Engineer: The target is a glycosyltransferase from Serratia marcescens: MAAVATPGHVYPMLAIARHLIAQGHQVRVMTGALFRERAEAAGANFVPFDAQVDFDYRHLEEHFPARAALPPGNAQMALALKDFFAAPIPLLDRQLRAAIAAEKTDLLMVENCFYGVLPLLQSAERPPVFGIGVTPLSYSSRDAIFYGPRIPPALLPKALTREQLVDEETRVLLDEVQQSFDTALVQAGGRALDRPFTDALIGGCERFLQLATTALEYERDLPSGVRFVGPLRSGCLP

The starting nanobody, numbered sequentially along its chain, is: QVQLQESGGGLVQAGGSLRLSCAASGNTFSINSMGWYRQAPGKEREFVAAITSNGRTYYADSVKGRFTISRDNAKNTVYLQMNSLKPEDTAVYYCASNIGLYWGQGTQVTVSS

Structure prediction before any mutation:
Amino acid sequence: MAAVATPGHVYPMLAIARHLIAQGHQVRVMTGALFRERAEAAGANFVPFDAQVDFDYRHLEEHFPARAALPPGNAQMALALKDFFAAPIPLLDRQLRAAIAAEKTDLLMVENCFYGVLPLLQSAERPPVFGIGVTPLSYSSRDAIFYGPRIPPALLPKALTREQLVDEETRVLLDEVQQSFDTALVQAGGRALDRPFTDALIGGCERFLQLATTALEYERDLPSGVRFVGPLRSGCLP
Amino acid sequence: QVQLQESGGGLVQAGGSLRLSCAASGNTFSINSMGWYRQAPGKEREFVAAITSNGRTYYADSVKGRFTISRDNAKNTVYLQMNSLKPEDTAVYYCASNIGLYWGQGTQVTVSS
């Protein structure tokens, strides 16, 4: 399993890991060093992120002072996507591949923001990958991650393109984020994406398990591998 | 391990100019955001400027219009052109990568009145 080093991404993955371990599976968890004790308490083998890509989520302003200097908004989010999610891809890819090579791996599970998996998804020789949606589903058939309020596809004007739904500044920011992902993928030995980076993760997995009911998501065109499995019950945690 | 080496500091009169350089080694410079920060004696370290991998720039209000950040990805180098220097710009200037909290050793800039 692999997750971004924050409670909101790690804890749902550890709930799944605890269940799989109770069924007799061996689980390795790759995430930030801060989560070692929790992963080991779940019965998993812990694999820390390299110190170069690890961070303490409680002190983001110290790790990321340029982002902290920006007002809340699309520019701040775009900077975070470039620096927290795209830039680590080459090193996270090396760690994933090393972990897969060190022991037989029957399945890789990643949460929906672990973009370190993207180079591996482009590989023909890999274990099956399941994605776990721990945030609202972001699949861009007619939605964009950074523009406008979320509008159900049935309410969108059919003549509008994605570019017509956002202002020019927001579109430029989104294109720069995509370029950062493409550059990071090429540096990892992969190739530039032919689709938005979120679509590449969701659509690239053998299965994608969204932790929400379809009543919380818009009706839209989705890859055949996407499944809604409902929220995890927190009553299993103290 | 990333190593950052600042250069170009020194003594300059008010209204003068300096150009700081930061050479990076051992990392994926082309995909990282790079920044300049400064710390005056008895003050907290403050943000000066940042440049993303795509070349987008951000500035602290105190330096907007006077300072220009740039990068050369082929040379793994980031620059800070400082014009119209003021005595309040006197500080140790640090180059940093925003990933992994790598800091340079700093270079002293002193602006005399």

Analyst: Every effect here rests on how a structure prediction model rates the interface, so structures and outcomes alike are computed rather than measured.

Engineer: The first round gives the nanobody T28N in CDR1 and R56L in CDR2. What happens?

Analyst: By the model, the pair makes binding less likely. One mutation exchanges small polar side chains, and the other replaces a positive charge with a hydrophobic group. Neither design is placed reliably on the target, so contacts can't explain the drop.

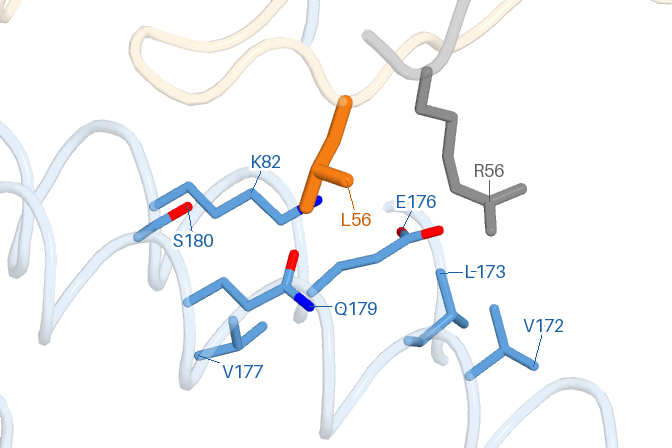
R56L is shown with the old side chain in gray, the new one in orange, and target residues including K82, L173 and E176 in blue. These views use one predicted model apiece and draw its polar contacts as dashes; the text goes by what most predictions agree on, which may be fewer bonds.

Engineer: What about S33G, in CDR1?

Analyst: This design is also predicted less likely to bind. Glycine removes the hydroxyl and loosens the backbone, but the pose is too uncertain to say whether either matters.

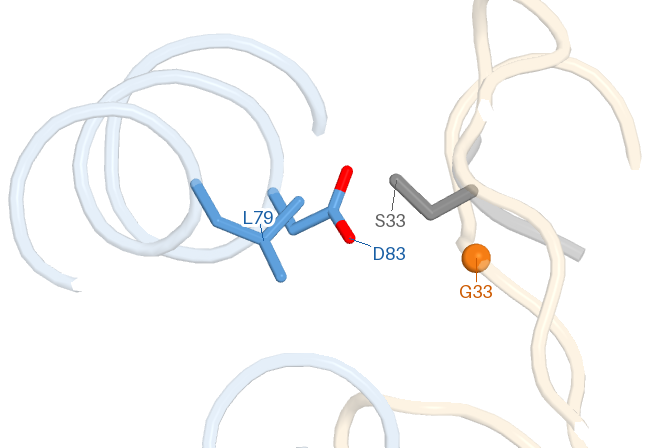
S33G appears with target residues L79 and D83.

Engineer: How does R56W do?

Analyst: The model rates it less likely to bind than the start. It puts a bulky aromatic ring where the flexible, charged arginine was, and still gives no dependable pose.

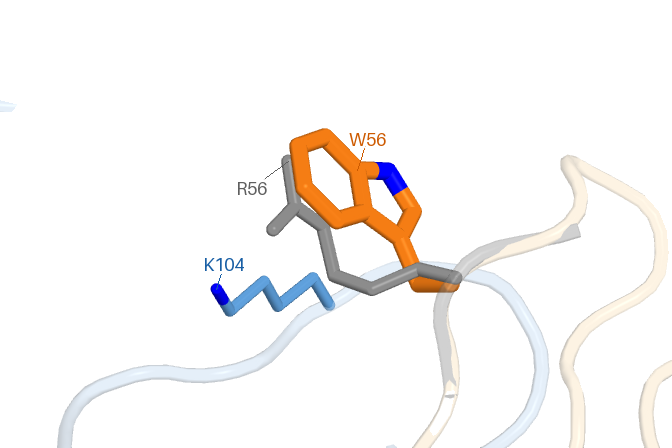
R56W is drawn with target K104, the old binder laid onto the new pose.

Engineer: And N98F, in CDR3?

Analyst: The modelled chance of binding falls. A small amide that can form hydrogen bonds becomes a nonpolar ring, and the nanobody's placement remains unsettled.

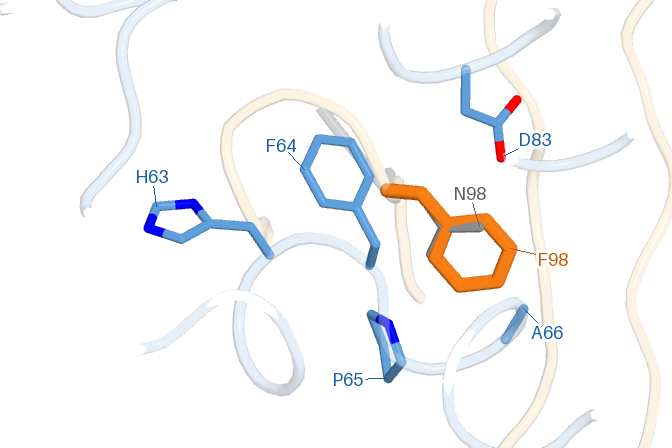
N98F is shown with target H63, F64, P65, A66 and D83.

Engineer: Suppose T52W in CDR2 comes together with N98W.

Analyst: Binding is less likely in that prediction too. Both mutations replace small polar residues with the largest side chain, and their effects can't be separated or traced to reliable contacts.

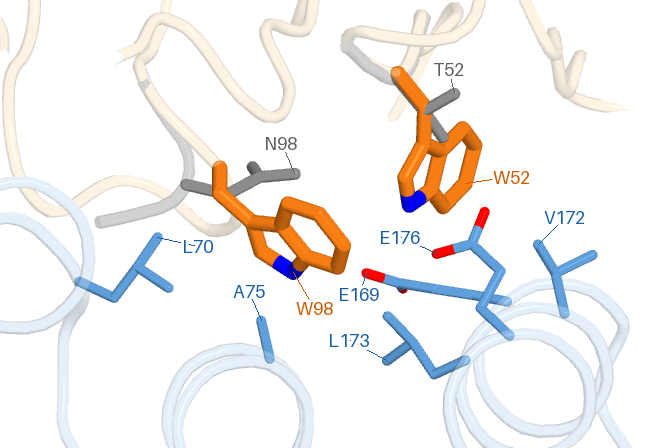
N98W and T52W appear with target residues including L70, L173 and E176, the old binder laid onto the new pose.

Engineer: What does R56S give?

Analyst: A design less likely to bind, by the model, again without a trustworthy pose. Leucine, tryptophan and serine differ widely but all lack arginine's charge, which may be the common cost, although leucine came with another mutation. The start remains the parent sequence.

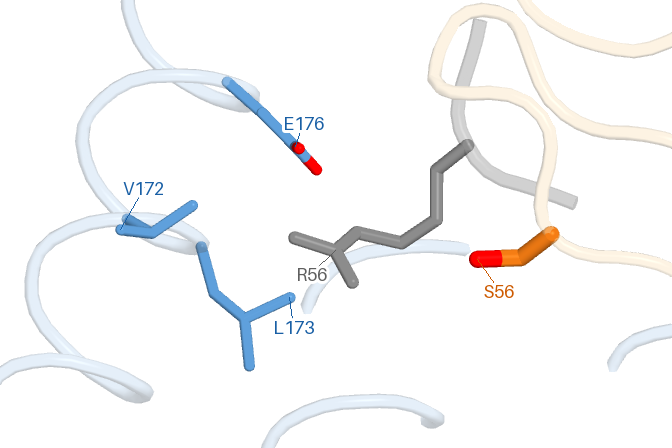
R56S is drawn with target V172, L173 and E176.

Engineer: Next is S33T.

Analyst: The model finds this far more likely to bind, and it becomes the parent sequence. There is now a well-defined pose, in which the binder's T33 hydrogen-bonds to D83 on a target helix. Serine has a hydroxyl too, so threonine's extra methyl group probably helps by orienting that hydroxyl or filling space beside it. That would also fit the result for glycine, which offers neither group.

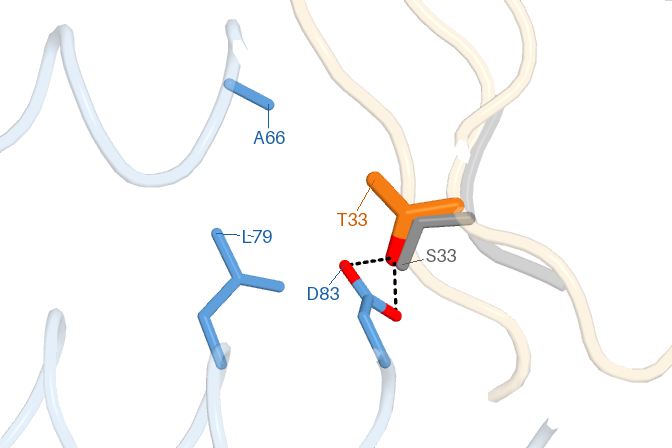
S33T is shown with target A66, L79 and D83.

Engineer: On that parent sequence, what do I31L in CDR1 and T52S in CDR2 do?

Analyst: Together they raise the predicted likelihood of binding, and both carry forward. The binder's L31 keeps isoleucine's contacts with target A87, P90, T183 and Q187, and also reaches A184. At binder position 52, threonine only grazes target L79 and K82, whereas the smaller serine hydrogen-bonds to K82. Meanwhile, target Q187 exchanges a hydrogen bond with the backbone of binder N27 for one with S30. Either the fuller packing or the new polar contacts could be responsible, so neither mutation gets sole credit.

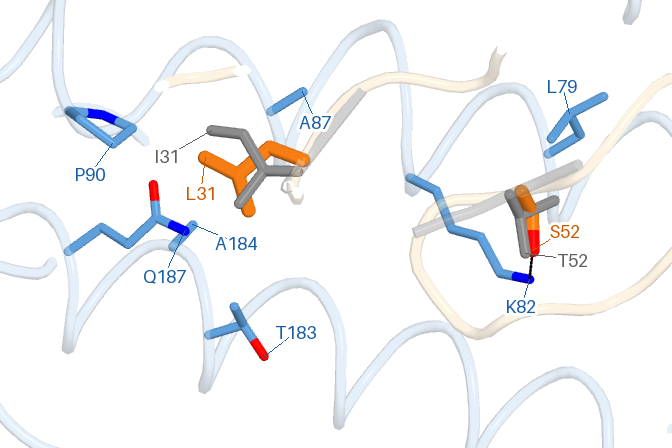
I31L and T52S appear with target residues including K82, A87, A184 and Q187.

Engineer: How about R56F with N98R?

Analyst: That design is far less likely to bind, according to the model, and its pose is no longer reliable. In the parent sequence, R56 forms a salt bridge with target E176 and lies against L173, despite the like charge of K82 nearby. Binder N98 touches target F64 and hydrogen-bonds to D83. Phenylalanine can't keep the salt bridge, and arginine may be too long for position 98, but the round doesn't separate these explanations.

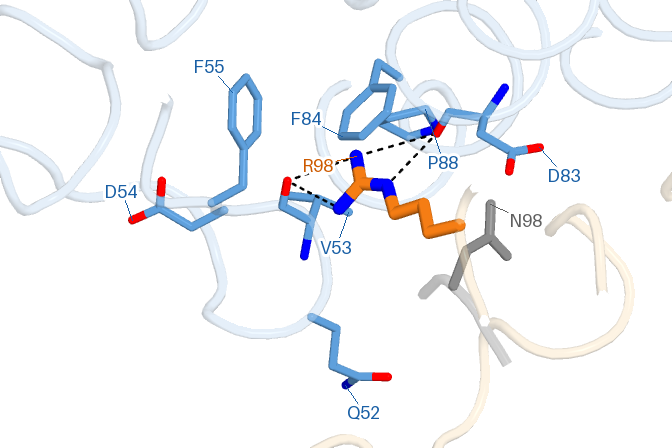
N98R is drawn with target residues including F55, D83 and F84.

Engineer: The next round combines L31I with L101M in CDR3.

Analyst: Predicted binding becomes less likely. Going back to isoleucine, which branches closer to the backbone, gives up the contact with target A184. Binder L101 rests against target E62 and H63, while methionine keeps only H63. Packing thins at both sites, and either loss could matter, so both leucines stay.

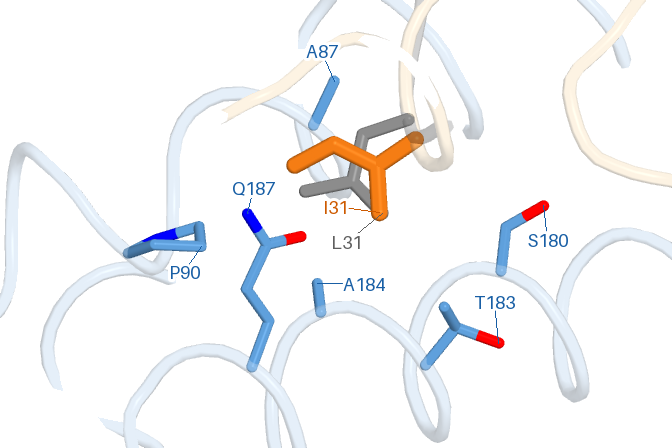
L31I is shown with target residues including A87, P90, T183 and A184.

Engineer: And L31S alone?

Analyst: The model makes it far less likely to bind, and can't settle on a pose. Leucine covers a largely nonpolar patch formed by target A87, P90 and A184, together with T183 and Q187. Serine is short and polar, so the result suggests that this hydrophobic packing anchors the interface.

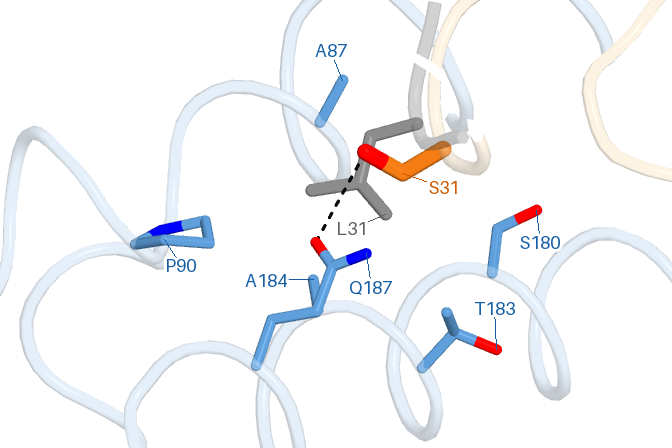
L31S appears with target residues including A87, P90, A184 and Q187.

Engineer: What happens with I99P, in CDR3?

Analyst: It is more likely to bind, by the model, and becomes the new parent sequence. Isoleucine touches target A87, whereas proline sits against the aromatic rings of target F55 and F64. Its neighbours change partners too. Binder N98 leaves target D83, settles against P65 and A66, and hydrogen-bonds to the A66 backbone, while binder G100 loses its backbone hydrogen bond with target Q52. Proline restricts the backbone and stacks well on aromatic rings, so it may hold CDR3 in a shape worth more than the lost bonds.

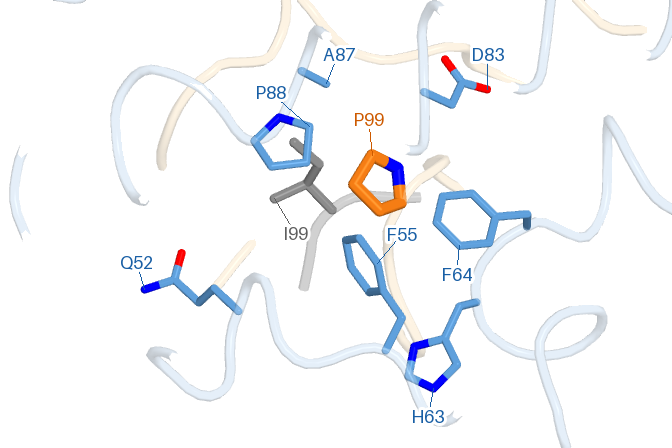
I99P is drawn with target residues including F55, F64, D83 and A87.

Engineer: Staying in CDR3, how does L101R fare?

Analyst: It lowers the computed likelihood of binding. Arginine keeps leucine's contact with target H63 and adds a hydrogen bond to it, but loses the packing against E62 and forms no salt bridge with that glutamate. Methionine also loses E62, which suggests that leucine's shape suits this spot better than a longer, more flexible chain does.

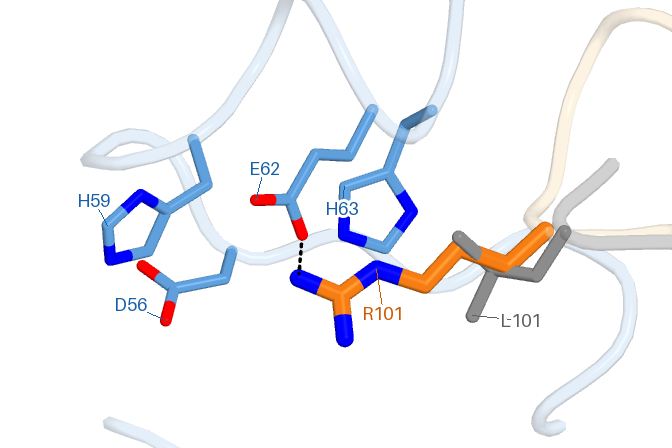
L101R is shown with target D56, H59, E62 and H63.

Engineer: And Y58H, in CDR2?

Analyst: Compared with the parent sequence, it is predicted less likely to bind. Tyrosine spans target L70 and L79, while the smaller, more polar histidine reaches only L70. Elsewhere, binder N54 loses its hydrogen bond to target S180, and binder N98 loses its contact with P65 and its bond to the A66 backbone. A new contact between binder Y102 and target Q52 apparently doesn't compensate.

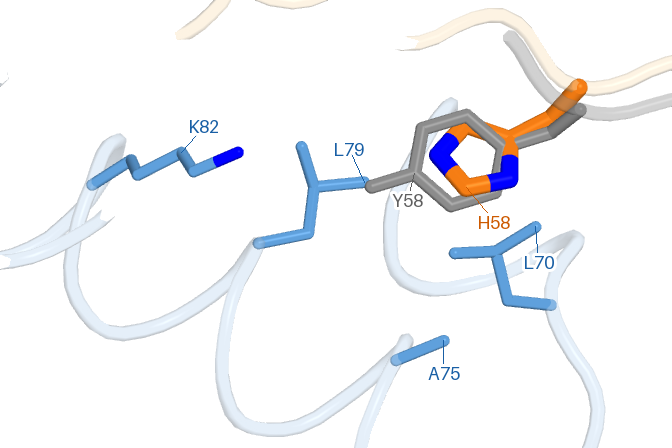
Y58H appears with target L70, A75, L79 and K82.

Engineer: Which design comes out best overall?

Analyst: The one carrying I31L, S33T, T52S and I99P, which the model rates far more likely to bind than the start: QVQLQESGGGLVQAGGSLRLSCAASGNTFSLNTMGWYRQAPGKEREFVAAISSNGRTYYADSVKGRFTISRDNAKNTVYLQMNSLKPEDTAVYYCASNPGLYWGQGTQVTVSS

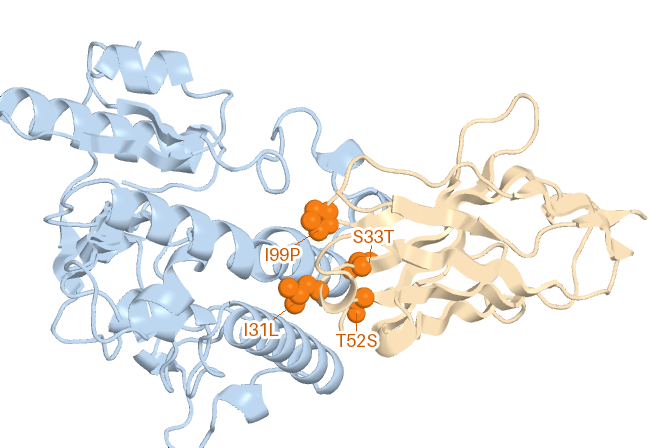
The whole final complex shows the target in pale blue and the binder in pale orange, with side chains that differ from the start as orange spheres.

Engineer: So what does this target want from a binder?

Analyst: On this mostly helical surface, the predictions favor small polar side chains combined with well-fitted hydrophobic ones. The clearest evidence is in CDR1, with threonine at 33 bonding to target D83 and touching L79, and leucine at 31 covering the patch around A87, P90 and A184.

In CDR2, they favor arginine at 56 for target E176 and tyrosine at 58 across L70 and L79. The binder's S52, S53 and N54 supply hydrogen bonds around target K82 and S180, though none is varied alone.

In CDR3, they favor asparagine at 98 for the target's A66 backbone, proline at 99 against F55 and F64, and leucine at 101 against E62 and H63. Binder G100 pairs with the H63 backbone, and framework residues Y37, F47 and W103 meet the target's P65 to A69 stretch, although these binder positions are untested.

The predictions argue against a small polar residue at 31, glycine at 33, losing the charge at 56, a smaller ring at 58, bulky side chains at 98, and longer, flexible ones at 101.